Scientist: The target is a BFN domain-containing protein from a Planctomycetota bacterium, possibly just one domain of it: MSRTLAHVTKLVQVDGHSHQLLHISEVDGERTLEVMIERNALIAIRSALVGEKNTRPITSDLCTSIIHGLNGTVHETEIHHFDNGTYFAELRLSDSSGKAISIDCRPSDAIAVCLQVNAPIYISETVWDKV

The starting nanobody, numbered sequentially along the chain, is: QVQLVESGGGLVQAGGSLRLACIASGRTSIIKVVAWFRQAPGKEREFVAAIRRITGRTYYGESVKGRFTISRDNAKNTVYLQMNRLKPEDTAVYFCAATNSYAFYTDDPNSFNFWGQGTQVTVSS

The predicted pose of the binder on its target:
Amino acid sequence: MSRTLAHVTKLVQVDGHSHQLLHISEVDGERTLEVMIERNALIAIRSALVGEKNTRPITSDLCTSIIHGLNGTVHETEIHHFDNGTYFAELRLSDSSGKAISIDCRPSDAIAVCLQVNAPIYISETVWDKV
Amino acid sequence: QVQLVESGGGLVQAGGSLRLACIASGRTSIIKVVAWFRQAPGKEREFVAAIRRITGRTYYGESVKGRFTISRDNAKNTVYLQMNRLKPEDTAVYFCAATNSYAFYTDDPNSFNFWGQGTQVTVSS
């Protein structure tokens, strides 16, 4: 399936609300997704973007620490499906022997992990077609 | 807890088609991924295809990409493998497998917890 390289372009924090907004845009194009995310996910993505560390590790820090502690490699994420207001992502890694692993996850979690390790973020054309 | 039963195997001439079905029963709501593997005599089990139950995302082995199509009907707890342009080297016992994990090795049978008994597919030249 065709897909395009993307990056996080905007985080919108809405005080007093449980849902925040994540904007993801094509690197070499004009298209943008808006994804509703939880406040904790916004914090994780912001921390990864600005390079600031929290006083204590947060869940995404634990995720990357576990992957690295097991000698795994994060390769990429792709937002590949949209259904009834929900976006679906796949996080792609390999283990210490190079065997490929597919993980179904929320876009916000996958993006936080990929940002921490400088792995690329992709959006499929099928997702672009539905937005 | 989960039982998988394959059907649709048989004898077919090279170039022909078959459609396999994998019917799940028991605690089917826990199933995240369903896959097909095949095993020819004296060989290791080979990954054929997989599908994520909720999203319908599919994965294919290189030897079958473009010829085989995996699909699902969640209302019937059934996963299908449409096999087109069959070749003698597709001859094998085909096994349905499933996992309750959100993560799996895309081509490794050890990622799968539940297995069917298998159905024989024989492709004559």

All structures and binding effects here are computed, not measured.

What does Ala103Ile/Tyr105Lys do in the nanobody's CDR3?

Colleague: Predicted binding is weaker. The new isoleucine reaches target Ile101 as well as target Ile103. Lys105 forms a salt bridge with target Asp95 where tyrosine made a hydrogen bond, but no longer rests against target Lys99. The binder also loses its backbone hydrogen bond from Thr106 to target Ala100 and its salt bridge from Asp108 to target Lys99, which may outweigh the gains.

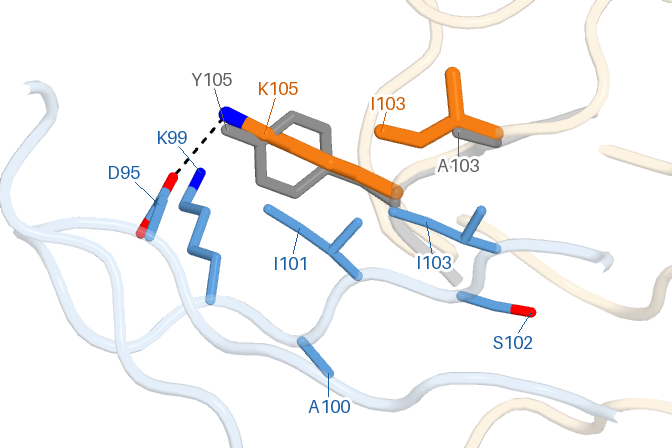
Ala103Ile/Tyr105Lys beside target Asp95, Lys99, Ile101 and Ile103, with old side chains in gray, new ones in orange and target residues in blue. In every panel, a dashed line is a polar contact in that particular model; the text follows the consensus of the predictions, so the two can differ.

Scientist: Back on the starting sequence, what about Arg57Gln/Phe104Asn?

Colleague: This is predicted to weaken binding greatly, and no reliable complex emerges. In the parent sequence, Arg57 of CDR2 lies against target His80 and pairs with Glu90, despite the like charge of nearby Arg92. Binder Phe104 covers target Ser102 and hydrogen-bonds to it backbone to backbone. Losing either the charge or the ring could be responsible.

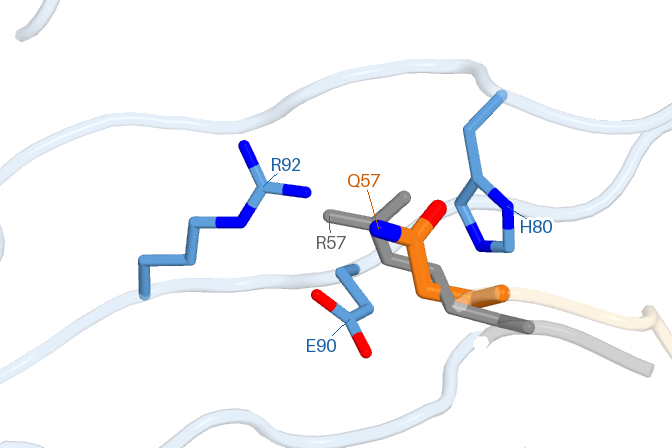
Arg57Gln with target His80, Glu90 and Arg92.

Scientist: And Ala103Ile/Thr106Glu?

Colleague: Predicted affinity is much lower, with the binder's placement uncertain. Thr106 bonds to target Ala100 through its backbone, which glutamate could also do in principle, so the contacts offer no clear explanation. Ala103Ile appears in both this mutant and the first, but never alone.

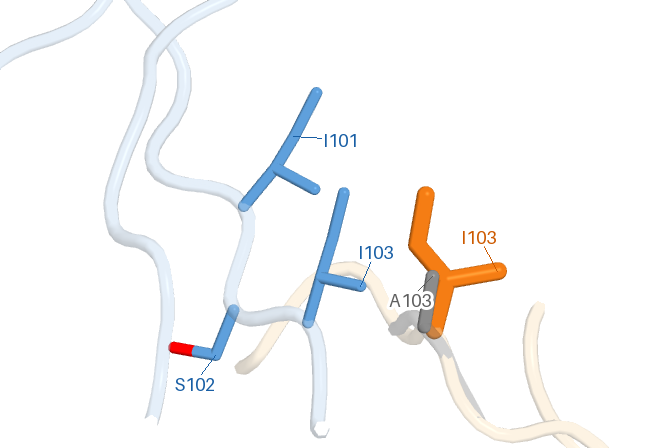
Ala103Ile next to target Ile101, Ser102 and Ile103.

Scientist: How does Thr55Asn/Tyr105Phe fare?

Colleague: The modelled interaction gets far weaker, and the binding mode is unresolved. Thr55 in CDR2 normally nestles against target His80, His81 and Phe88, rings that may suit the more polar asparagine less well. Phenylalanine at 105 keeps a ring but lacks the hydroxyl available to bond with target Asp95.

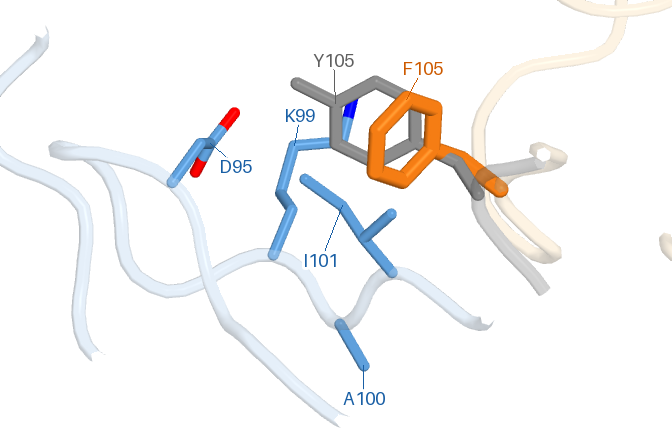
Tyr105Phe, overlaid on the parent sequence's pose, near target Asp95, Lys99 and Ile101.

Scientist: What happens with Arg57Asn/Tyr59His, both in CDR2?

Colleague: Predicted affinity is lower. Asn57 still touches target His80 and removes the like-charge pairing with Arg92, but gives up the salt bridge to Glu90. His59 keeps a hydrogen bond to target Glu90, while losing tyrosine's packing there and its bond to Ser102. The smaller pair seems to cover this patch less well.

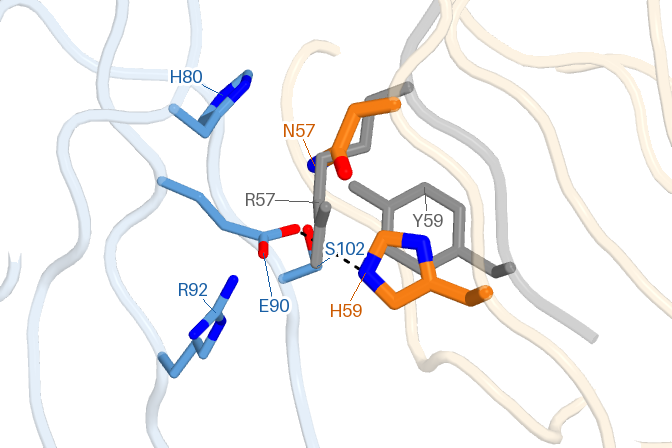
Arg57Asn/Tyr59His facing target His80, Glu90, Arg92 and Ser102.

Scientist: Suppose two of those substitutions are combined, as Tyr59His/Tyr105Phe?

Colleague: Predicted binding is much weaker, with no dependable structure to inspect. Both binder tyrosines make hydrogen bonds in the parent sequence, Tyr59 to target Glu90 and Ser102, and Tyr105 to Asp95. Removing both hydroxyls may loosen the two loops at once.

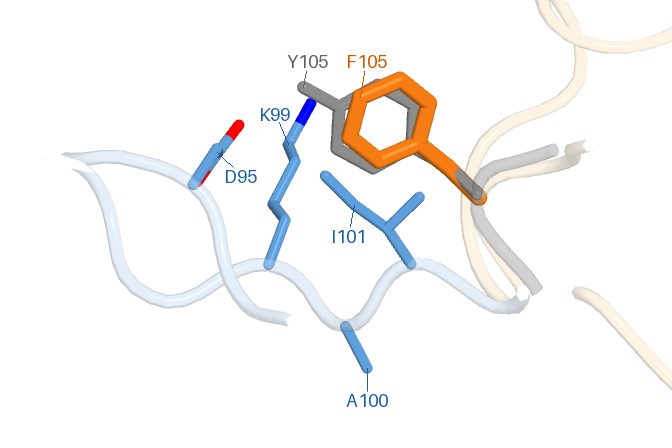
Tyr105Phe alongside target Asp95, Lys99, Ala100 and Ile101.

Scientist: What about Arg57His/Tyr59Arg?

Colleague: That is predicted to weaken binding sharply, and the model cannot settle on an arrangement. An arginine at 59 might be expected to take over the pairing with target Glu90. However, it replaces a rigid ring with a flexible chain, and simply keeping a positive charge nearby appears insufficient.

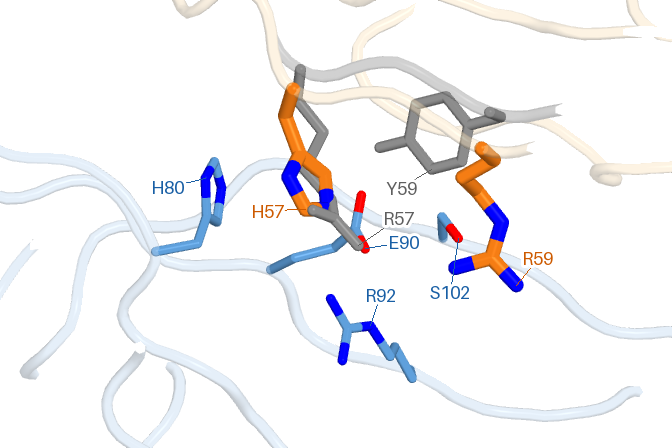
Arg57His/Tyr59Arg with target His80, Glu90, Arg92 and Ser102.

Scientist: And Tyr59Gln/Ala103Trp?

Colleague: The modelled interaction becomes much weaker, without a trustworthy pose. Glutamine can form hydrogen bonds but has no ring to lay against target Glu90. Binder Ala103 sits against target Ile103, between two binder residues that make backbone bonds to the target strand, so tryptophan could be too bulky there.

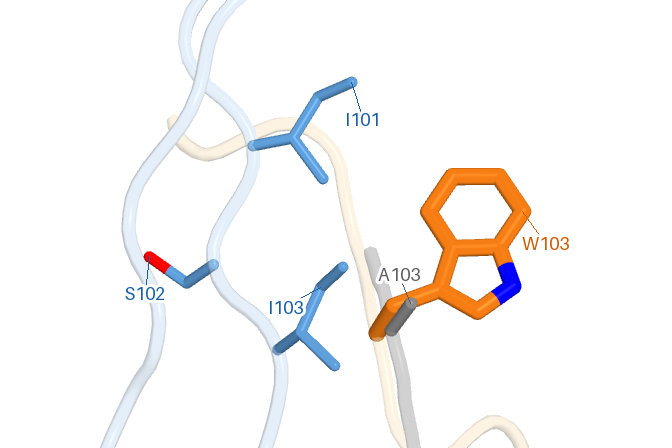
Ala103Trp beside target Ile101, Ser102 and Ile103.

Scientist: How about two aliphatic replacements, Ala103Ile/Tyr105Leu?

Colleague: Predicted affinity is far lower, and the geometry is again uncertain. The target's Ile101 and Ile103 look inviting for greasy side chains, but binder Tyr105 also spans Asp95 and Lys99. Leucine offers neither a hydrogen-bonding side chain nor a flat face for that mixed surface, which may be part of the cost.

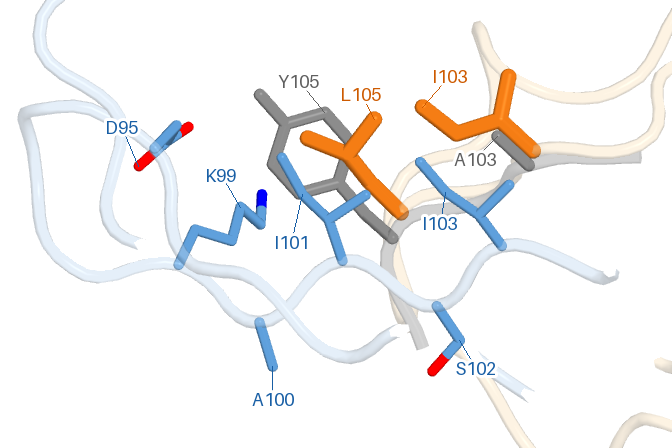
Ala103Ile/Tyr105Leu near target Asp95, Lys99, Ile101 and Ile103.

Scientist: What does Ile54Ser/Asp108Pro do?

Colleague: It is predicted to weaken binding heavily, leaving no credible docked structure. Ile54 in CDR2 makes a hydrophobic contact with target Phe88, which small, polar serine would struggle to replace. Proline removes the charge that pairs binder Asp108 with target Lys99 and may also constrain CDR3. The parent sequence remains the starting one.

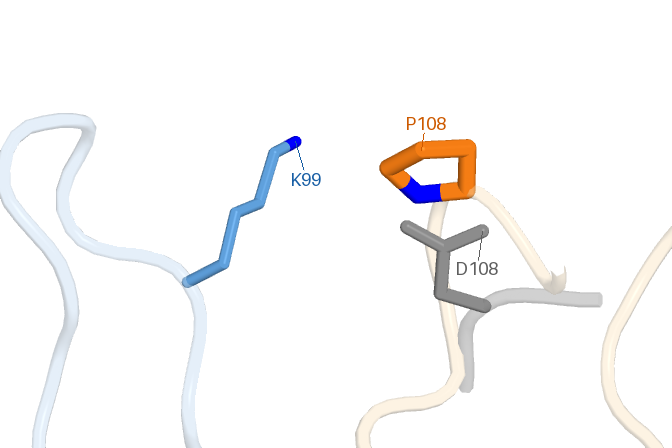
Asp108Pro with target Lys99.

Scientist: What comes of Tyr59Trp/Thr106Ile?

Colleague: Predicted binding is stronger, and this mutant becomes the parent sequence. Ile106 retains the backbone bond to target Ala100 and adds packing against Ser102. Trp59 only grazes target Glu90 and Ser102, without tyrosine's hydrogen bonds. Binder Arg52 also loses its bond to the backbone of target Ser102, and Arg57 its contact with His80. Isoleucine's extra packing may help, but the contacts explain the gain poorly.

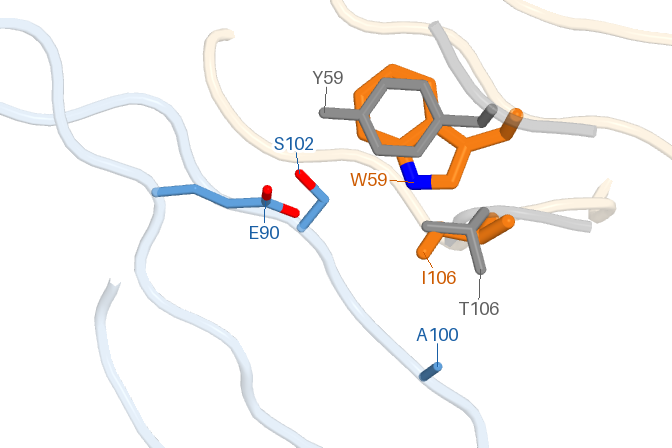
Tyr59Trp/Thr106Ile beside target Glu90, Ala100 and Ser102.

Scientist: With those in place, what about Thr99Leu/Phe112Met in CDR3?

Colleague: The modelled interaction gets stronger, so both substitutions carry forward. Neither position touches the target consistently, before or after. Elsewhere, binder Arg52 regains its bond to the backbone of target Ser102, while Phe104 stops packing on that serine. An indirect effect on the loop's shape is plausible, though only an inference.

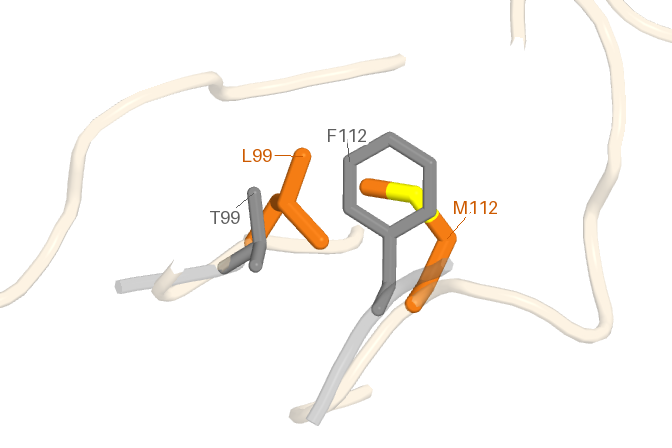
Thr99Leu/Phe112Met, with no target residue close enough to be drawn.

Scientist: And Arg57Lys/Phe104Trp on that sequence?

Colleague: Predicted affinity is much lower, and the binder has no well-defined position. Both substitutions look conservative, but lysine may not reproduce arginine's reach to target Glu90 or its flat contact with His80, present again in this parent sequence. Tryptophan might disturb the backbone bond from binder position 104 to target Ser102.

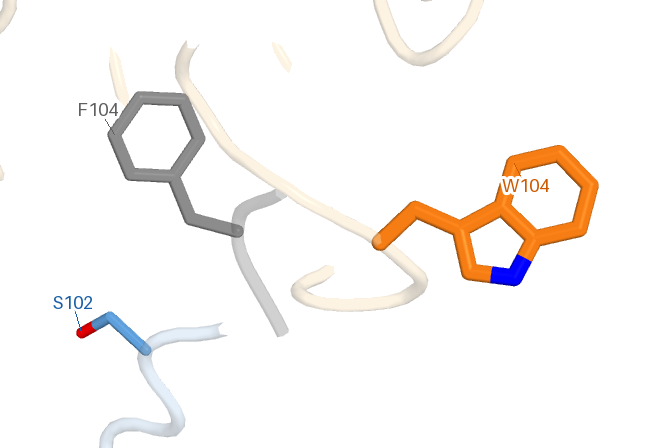
Phe104Trp, superimposed on the parent sequence's pose, next to target Ser102.

Scientist: What if the tyrosine returns, in Arg53Trp/Trp59Tyr?

Colleague: That is predicted to weaken binding, so Trp59 stays. In the parent sequence it now rests on target Ser102. Tyr59 packs on and hydrogen-bonds to both that serine and Glu90, yet binder Ile54 loses its contact with target Phe88. Position 53 makes no lasting contact as either residue, but tryptophan there might shift its neighbor. This pair therefore cannot show that tyrosine itself is the poorer choice.

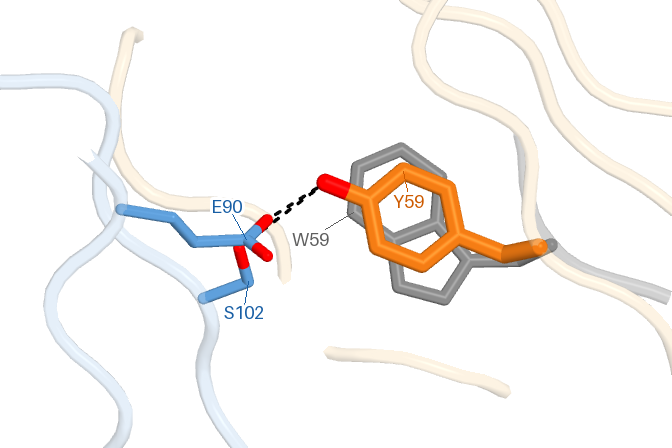
Trp59Tyr with target Glu90 and Ser102.

Scientist: How does Arg52Lys/Thr55Pro compare?

Colleague: Predicted binding is weaker. Pro55 keeps threonine's contacts with target His80, His81 and Phe88. Lys52 gains a salt bridge to target Asp104, but loses arginine's hydrogen bonds to the side chain and backbone of Ser102. Arginine's several donors may matter more than the new charge pair, although proline could also strain the loop.

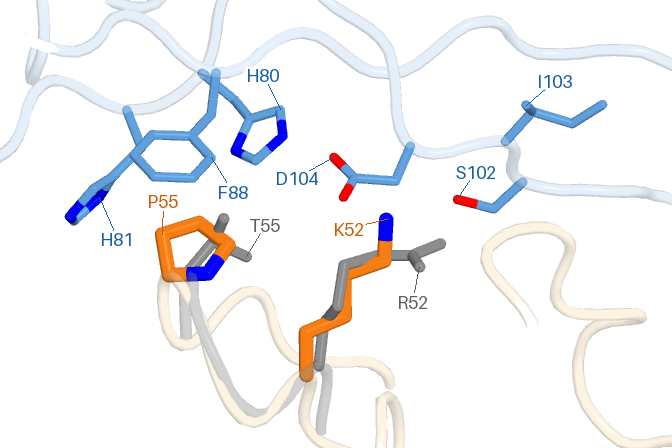
Arg52Lys/Thr55Pro near target His80, His81, Phe88, Ser102 and Asp104.

Scientist: And Tyr102Arg/Asp107Tyr in CDR3?

Colleague: The modelled interaction gets weaker. Binder Arg102 preserves the backbone bond to target Asp104 and trades tyrosine's packing on it for a salt bridge. Position 107 stays out of regular contact. An exposed salt bridge competes with water and may not repay the lost ring, or Asp107 may help shape the loop.

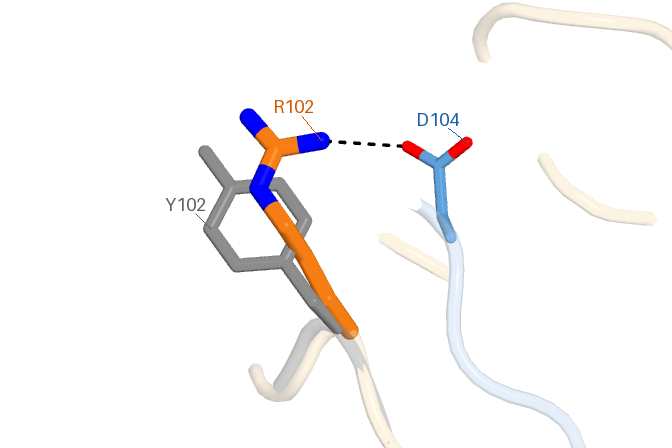
Tyr102Arg beside target Asp104.

Scientist: What does Arg57Tyr/Thr58Pro do?

Colleague: Predicted affinity is higher, making this the new parent sequence. Tyr57 lies against target His80 and hydrogen-bonds to Arg92, replacing a like-charge encounter. Its old salt bridge to target Glu90 passes to binder Arg52, and Trp59 now packs on that glutamate too. Arg52 gives up its side-chain bond to target Ser102, and Ile106 its packing there. Position 58 has no stable contact either way, though proline may stiffen the loop, so the credit cannot be divided.

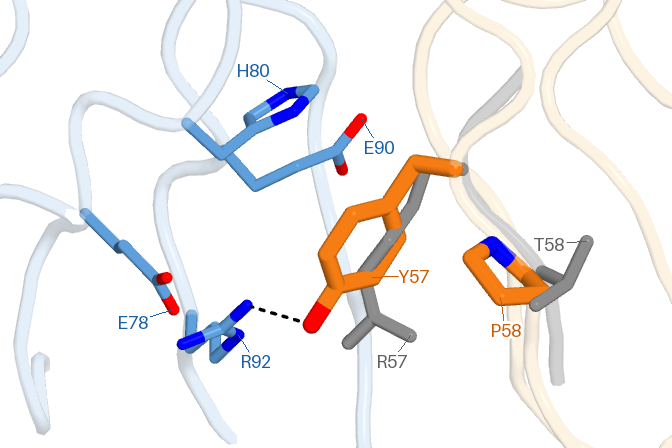
Arg57Tyr/Thr58Pro with target Glu78, His80, Glu90 and Arg92.

Scientist: And Thr55Ile/Tyr102Lys on that background?

Colleague: Predicted binding is far weaker, with no convincing complex. Isoleucine is bulkier than threonine and may crowd target His80, His81 and Phe88. Lysine, like the arginine before it, removes the binder ring that rests on target Asp104. Either could contribute, and neither is kept.

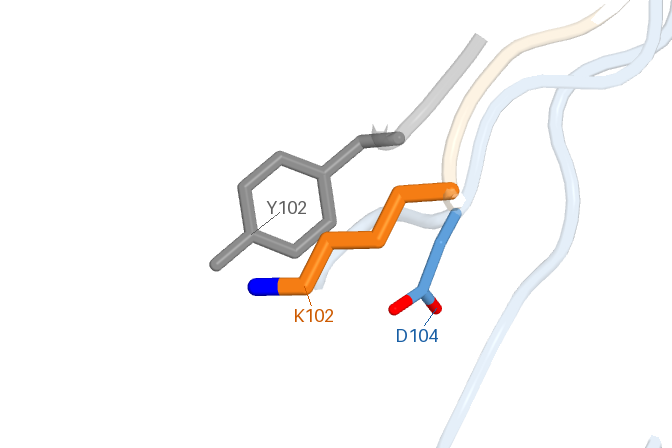
Tyr102Lys next to target Asp104.

Scientist: Which design comes out best overall?

Colleague: The one carrying Arg57Tyr/Thr58Pro/Tyr59Trp/Thr99Leu/Thr106Ile/Phe112Met. Its predicted binding is much stronger than the starting nanobody's, and its interface is modelled with confidence.

Its sequence is: QVQLVESGGGLVQAGGSLRLACIASGRTSIIKVVAWFRQAPGKEREFVAAIRRITGYPWYGESVKGRFTISRDNAKNTVYLQMNRLKPEDTAVYFCAALNSYAFYIDDPNSMNFWGQGTQVTVSS

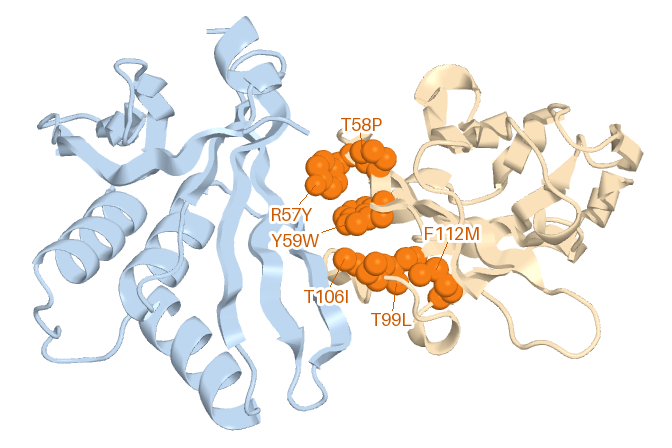
The final complex, with the target in pale blue, the binder in pale orange and side chains that differ from the start as orange spheres.

Scientist: So what does this target want from a binder?

Colleague: The predictions favor a CDR3 that runs along a target strand, with backbone bonds from binder Tyr102, Phe104 and Ile106 to target Asp104, Ser102 and Ala100. Along it, they favor a ring at 102, a small residue at 103 against target Ile103, and tyrosine at 105 to cover target Lys99 and Ile101 while bonding to Asp95. Leu99 and Met112 may support this loop indirectly.

In CDR2, they favor arginine at 52 to bridge target Glu90 and the backbone of Ser102, hydrophobic Ile54 and compact Thr55 around target Phe88, and aromatics at 57 and 59. Tyr57, accompanied by Pro58, meets target His80 and Arg92, while Trp59 covers Glu90 and Ser102.

Since every substitution comes paired, these preferences are tentative. The predictions argue against adding bulk at binder positions 103 and 104, replacing either CDR3 tyrosine, and trading packing or hydrogen bonds for a new salt bridge to target Asp95 or Asp104.